# Designing a minibinder against a potassium transporter peripheral membrane component

The target is a potassium transporter peripheral membrane component from unclassified Candidatus Hydrogenedentes, possibly a single domain of it.

Target sequence: MRSDAMVAQAEAYENLSRKAAMTLESATVHAGAVLANVSVRNANFPEEAILGAIRRGSATVVPRGSTLIHPGDELILLTTQEKSPQIREWLTEKTQ

Starting binder: MSEREKELFETLYEAMKKFAKALADDEPDEVLRRRAKKVMNALRAIKESGPDPSAELRAMAPHFASALSIYGLEDPEFLEEVREFLS

Here is the predicted structure of the unmutated complex.
């Protein structure tokens, strides 16, 4: 509900403000994924994405550069609606 | 969206990027506090200028709240203002 509902809400807003409109992209890091056991600093998030939070179980982890991404983490990225499809593809590739 | 509203949201987005980058670079707490304050000031400017916050902004704010509470605010009244604005 969280990420899908947020994406659906963002899609309800038309092109009128796409450059300024912000949206969330999120994904769970699977075991064996490229980002598993990689630090935030070394993850090379795209310039257009802001890593806002890591959800780990019921807790929220502040994503400092030294923070290690774990299998099972949910990464919460903030981006613009304009760039959201590119960020979603990147995130899927790196977390699946 | 007016040019003024676009500038307000662009300011917020840039402040959020700088804060997130400072976190990712493990910058000192003093830098993190300055960046978090810029984010909170940008939110206040949007609130005071009258554009209604988008559903996307309302969805985003809780994810930053933990970092903002650690690094940006010794001002619980401002946190309450932001919560009300995003409600």

Every structure and binding effect described here is computed, not measured.

## Helix 3 and the edges of the interface

What does M16G + D29E + E56V + M60F do to the starting binder, our first parent? It is predicted to be severely damaging. In the parent, Met16, Glu56 and Met60 together cover target Met22, Thr23, Leu24 and Leu78, while Asp29 pairs with target Arg64. The variant has no reliable pose. Glycine may weaken helix 1 and phenylalanine may crowd the interface, but neither is tested alone.

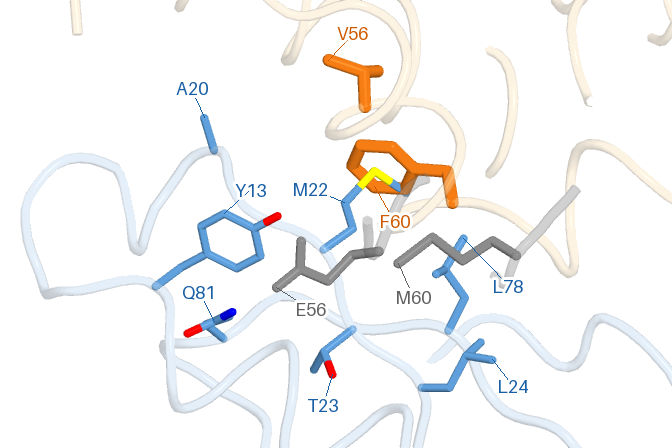
M60F and E56V laid onto the parent's pose near target Met22, Thr23, Leu24 and Leu78, with old side chains gray, new ones orange and target residues blue. Throughout, dashed lines are the polar contacts of just the one model drawn; the description keeps to bonds found in a majority of the models.

How does S2T fare? It is predicted to be tolerated, and the parent stays. Binder Ser2, near the N-terminus, has no consistent contact, and threonine only grazes target Tyr13.

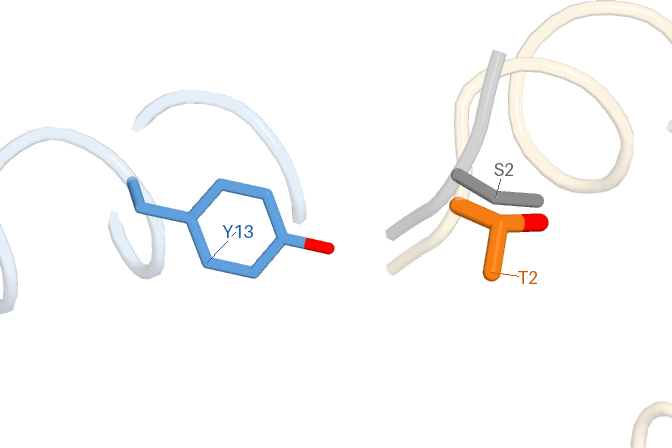
S2T beside target Tyr13.

What about A24E + D26E + A59E + S66D? Predicted binding is essentially unchanged, so the parent is kept. In the binder's loop, Asp26 forms salt bridges with target Arg41 and Arg64; Glu26 keeps the first and adds a hydrogen bond to target Ser66. Binder Glu27 and Asp29 also lose Arg64, while Glu59 settles against target Leu24. Gains and losses may cancel.

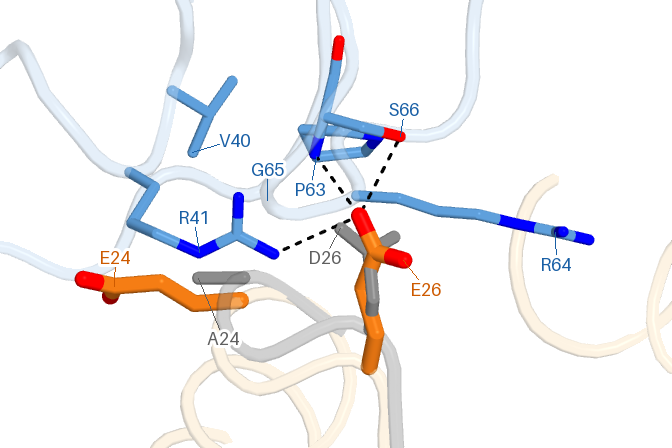
D26E and A24E near target Arg41, Arg64, Gly65 and Ser66.

Does M60I make a difference? It is predicted to be tolerated, without displacing the parent. Isoleucine in helix 3 meets the same target residues as methionine, Met22, Leu24 and Leu78, suggesting that either greasy side chain suits this patch.

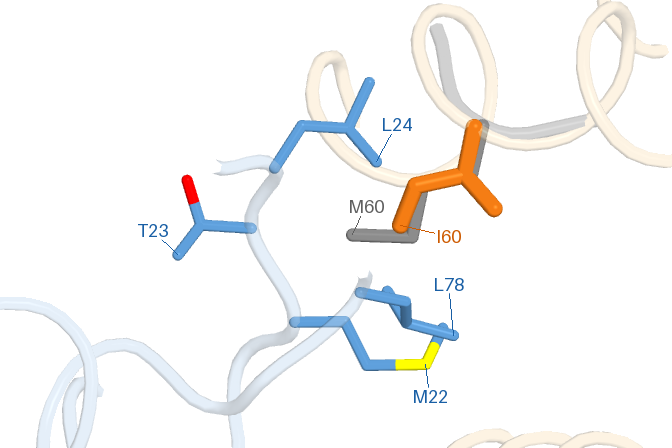
M60I with target Met22, Thr23, Leu24 and Leu78.

## Helix 1 and the loop that follows it

What happens with D26S? It is expected to hurt badly. The binder gives up the carboxylate that bridges target Arg41 and Arg64 and hydrogen-bonds to the backbone of Gly65 and Ser66, and no convincing complex forms. Serine is probably too short, and lacks the charge, to take over.

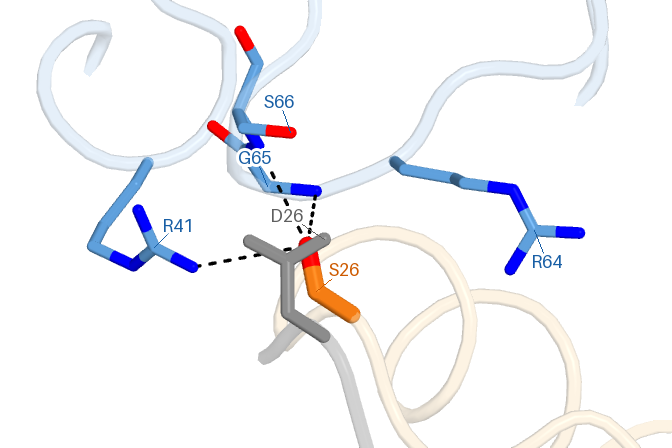
D26S near target Arg41, Arg64, Gly65 and Ser66.

How does Y13F + D26A + A59E + M60L compare? It is predicted to diminish binding sharply. Binder Tyr13 lies against target Met22, Ile50, Thr79 and Thr80 and hydrogen-bonds to the backbone of Glu48, a bond phenylalanine cannot make. The variant finds no dependable placement, but losing the acid at 26 could explain that alone, so the hydroxyl's value stays uncertain.

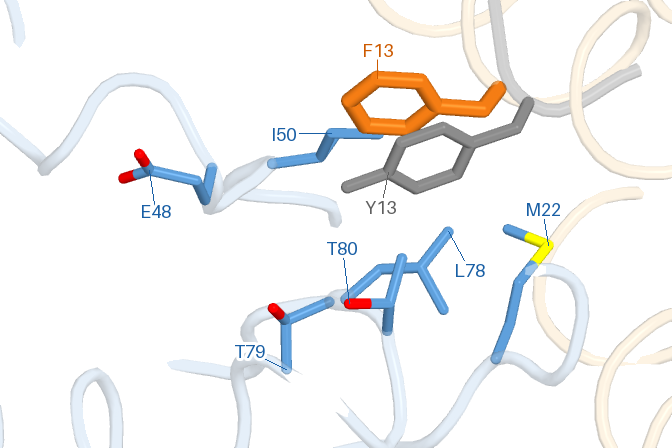
Y13F laid onto the parent's pose among target Met22, Glu48, Ile50, Thr79 and Thr80.

What is the effect of L23T? The mutation is predicted to be highly damaging. Binder Leu23, late in helix 1, rests on target Val62 and Arg64 while its backbone hydrogen-bonds to Gly65. With threonine, the binding mode becomes uncertain; a shorter, more polar side chain presumably cannot fill leucine's place.

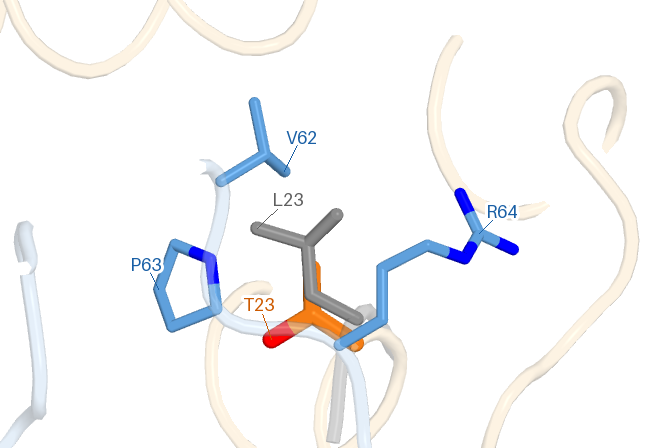
L23T near target Val62, Pro63 and Arg64.

And L23I + S54Y + E56I + I70E? This set is expected to hurt greatly, and it yields no trustworthy pose. Binder Leu23 and Ile70 both contact target Val62, so the variant reshapes one hydrophobic partner and puts a charge on the other. That is a plausible cause, though the bulkier residue at 54 and the branched one at 56 may contribute.

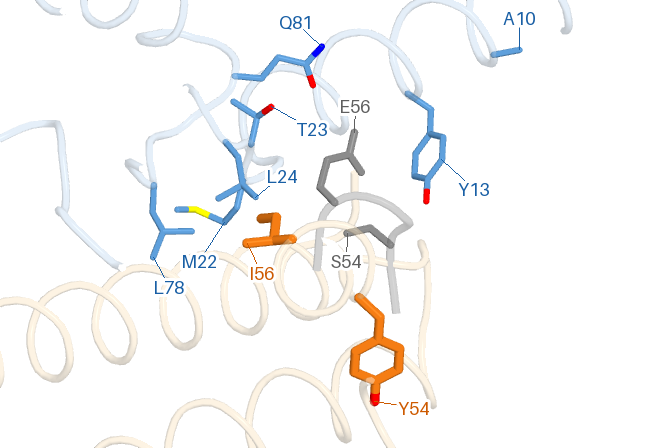
E56I and S54Y near target Tyr13, Met22, Thr23 and Leu24.

What does M16V do? It is predicted to diminish binding. From helix 1, binder Met16 reaches target Leu78, whereas valine contacts Ile50 instead. The longer, flexible side chain seems better matched to this hydrophobic surface.

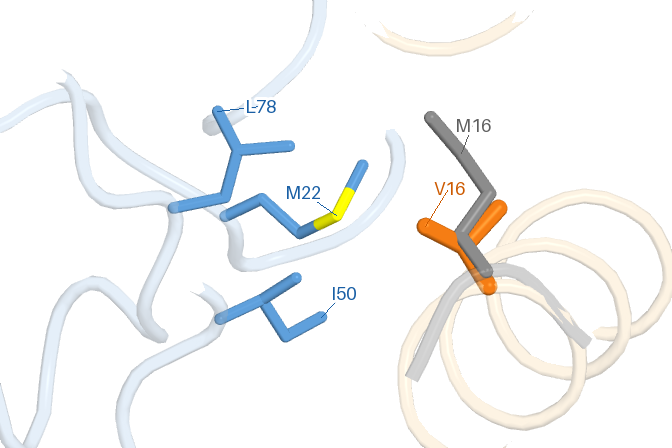
M16V with target Met22, Ile50 and Leu78.

## Contacts along both sides of the binder

Where does K6I + D26E + M60I + Y71M lead? It is predicted to boost binding and becomes the parent. Binder Lys6 has no steady partner, but Ile6 lies against Leu16, Ser17 and Ala20 on a target helix. Met71 trades tyrosine's hydrogen bond to target Arg64 for packing against Val62 and Arg64. Glu26 again holds target Arg41 as the polar links to Arg64 disappear, and Ile60 meets target Leu24 and Gly52.

Since D26E and M60I appeared earlier in neutral variants, the added nonpolar contacts at 6 and 71 are the likelier explanation, although neither is isolated.

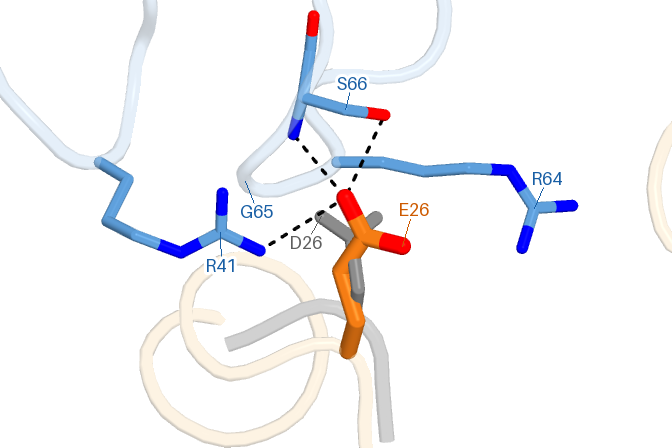
D26E near target Arg41, Arg64, Gly65 and Ser66.

How does this parent respond to M1W + L23A + E26Q + L57F? The combination is predicted to be very damaging. Binder Ala23 keeps its backbone hydrogen bond but loses leucine's packing on target Val62, Pro63 and Arg64. Gln26 still hydrogen-bonds to target Ser66, yet cannot form the Arg41 salt bridge. Trp1 shifts from target Ser17 to Tyr13, and Phe57 loses target Met22. The losses at 23 and 26 echo the single mutations there, suggesting that hydrogen bonds alone are not enough.

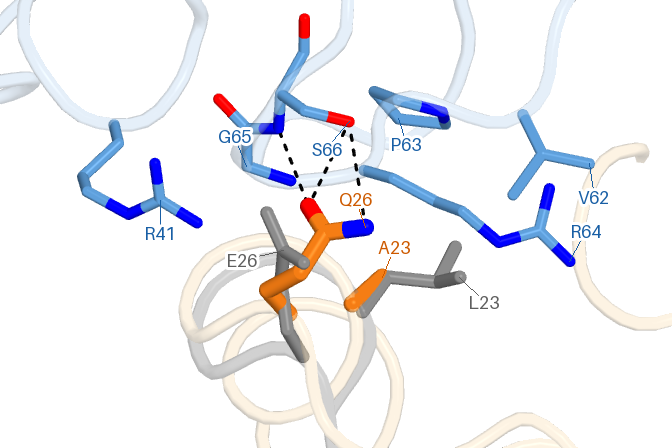
E26Q and L23A near target Arg41, Val62, Arg64 and Ser66.

What comes of L12Y? It is expected to help, and it is carried forward. Binder Leu12 in helix 1 only brushes target Met22, while tyrosine packs against it; aromatic rings often pair well with methionine. Binder Lys17 also gains a salt bridge to target Glu47, and binder Ser66 and Ile70 reach target Thr60, so the benefit may extend beyond the ring.

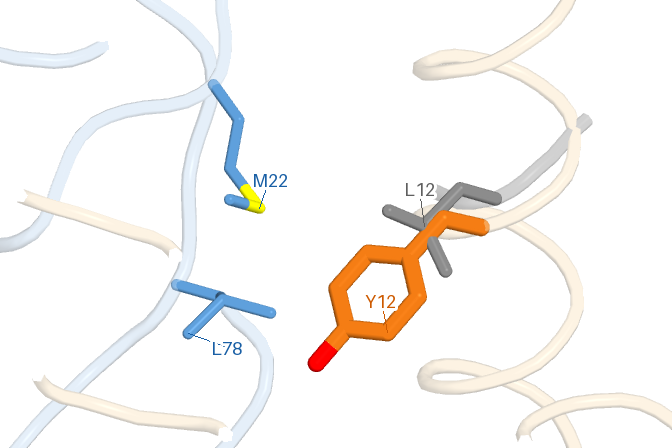
L12Y beside target Met22 and Leu78.

Does L32F change anything? It is predicted to diminish binding drastically, leaving no credible pose. Binder Leu32, in helix 2, hardly reaches target Arg64, so its contacts do not explain this. A larger ring might disturb the binder's own packing.

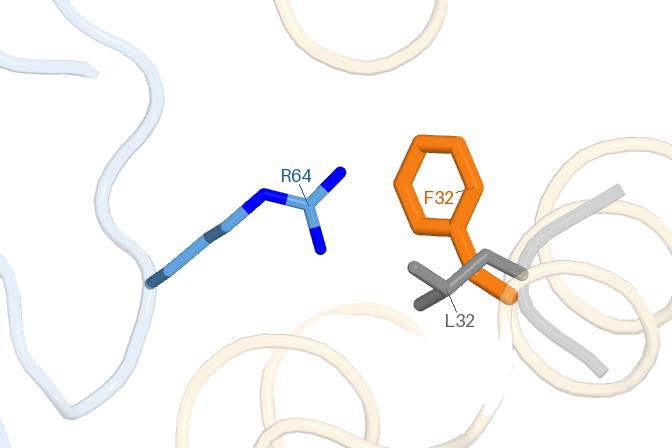
L32F near target Arg64.

What follows from I70A? The mutation is expected to hurt. Binder Ile70 in helix 3 covers target Thr60 and Val62, but alanine only skims Val62, probably leaving too little nonpolar surface buried.

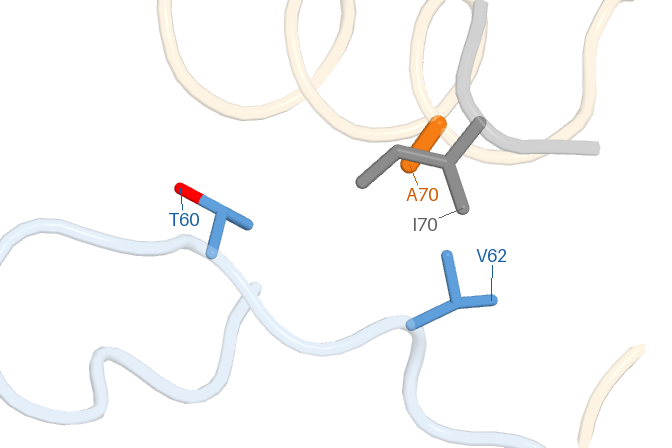
I70A near target Thr60 and Val62.

## The N-terminus and the target's strands and loops

How does M1P turn out? It is predicted to be tolerated, and the parent stands. The binder's first residue keeps a backbone hydrogen bond to target Tyr13 and swaps contact with Ala20 for Ser17, suggesting that this tip has some freedom.

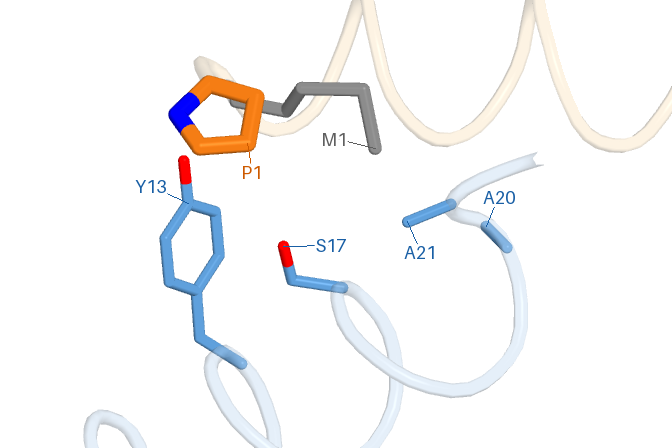
M1P near target Tyr13, Ser17, Ala20 and Ala21.

What about K17L? It is predicted to be severely damaging. Binder Lys17 lays its hydrocarbon stem on target Ile50 and pairs its charged tip with Glu47. Leucine could offer only the nonpolar part, and the variant has no well-defined placement, which points to a need for lysine's charge or reach.

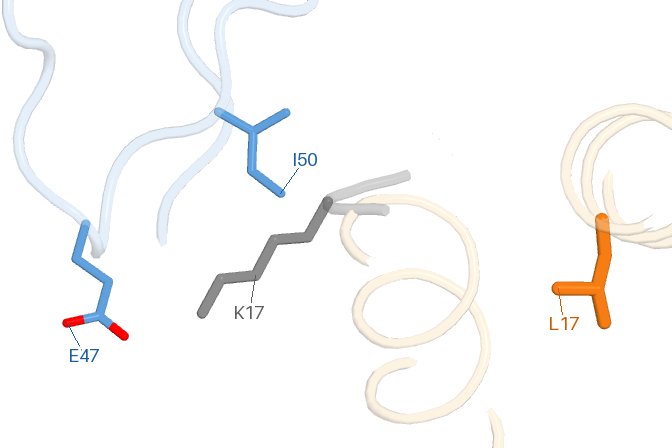
K17L laid onto the parent's pose near target Glu47 and Ile50.

What does E56A do? It is predicted to be advantageous, and the variant becomes the parent. Alanine in helix 3 contacts the same target residues as glutamate: Met22, Thr23 and Leu24. The contacts alone thus say little, but alanine favors helices and avoids holding a charge against a largely nonpolar strand. Elsewhere, binder Met16 gains target Ile50, while binder Ala24 and Leu57 lose their holds on target Gly65 and Met22, respectively.

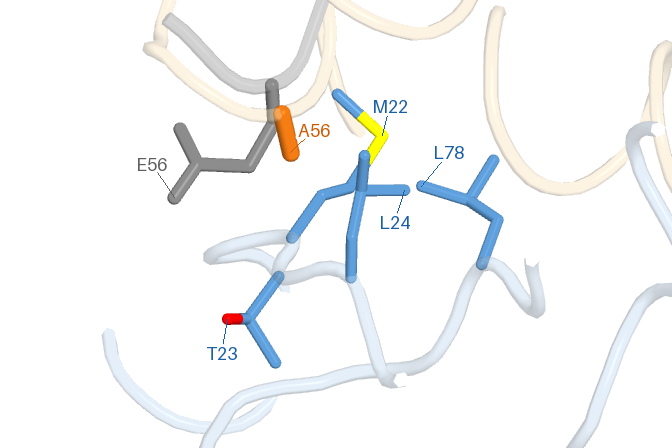
E56A with target Met22, Thr23, Leu24 and Leu78.

And E10M + L23Q + L32D + S66H? Together they are expected to hurt substantially. The binder adopts a different pose, in which Gln23 only grazes target Arg64, Met10 moves from target Ala20 to Gln9, and His66 loses target Thr60. Binder Asp32 gains a salt bridge to Arg64, evidently too little compensation. Losing Leu23 is again a suspect, though not the only one.

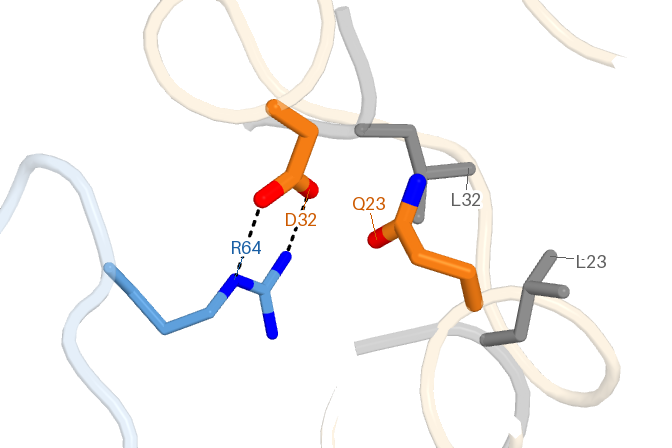
L23Q and L32D near target Arg64, with the old binder laid onto the new pose.

## The whole interface

The best design carries K6I + L12Y + D26E + E56A + M60I + Y71M. It has a confidently modelled interface and is predicted to bind far better than the starting binder.

Final binder: MSEREIELFETYYEAMKKFAKALADEEPDEVLRRRAKKVMNALRAIKESGPDPSAALRAIAPHFASALSIMGLEDPEFLEEVREFLS

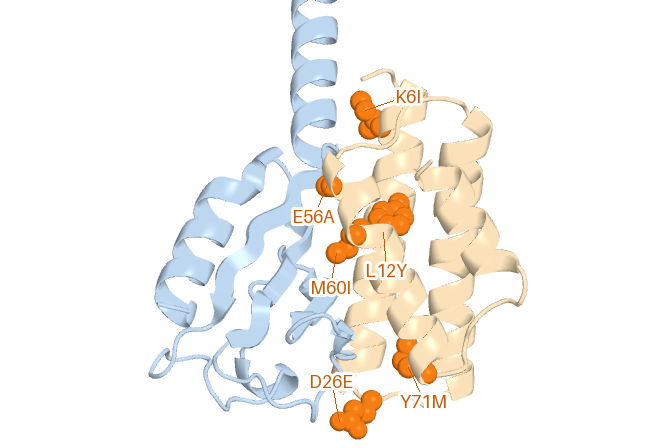
The final complex, with the target pale blue, the binder pale orange and side chains that differ from the start as orange spheres.

The predictions favor broad hydrophobic coverage of target Met22, Ile50 and Leu78, supplied by aromatic rings at binder positions 12 and 13 and a long methionine at 16. Alanine suits binder position 56 better than glutamate, and 60 accepts methionine or isoleucine. Around target Val62, they favor leucine at binder position 23 and a sizeable nonpolar residue at 70. Binder Ile6 and Met71 add packing, though their individual value is unknown.

Two charged positions appear to anchor this surface: aspartate or glutamate at binder position 26 for target Arg41, and lysine at 17 for target Glu47. Salt bridges to target Arg64 look dispensable, and the binder's first two residues have some latitude. The predictions argue against neutralizing either anchor, shrinking binder residues 16 or 70, replacing Leu23, or putting a bulky ring at 32.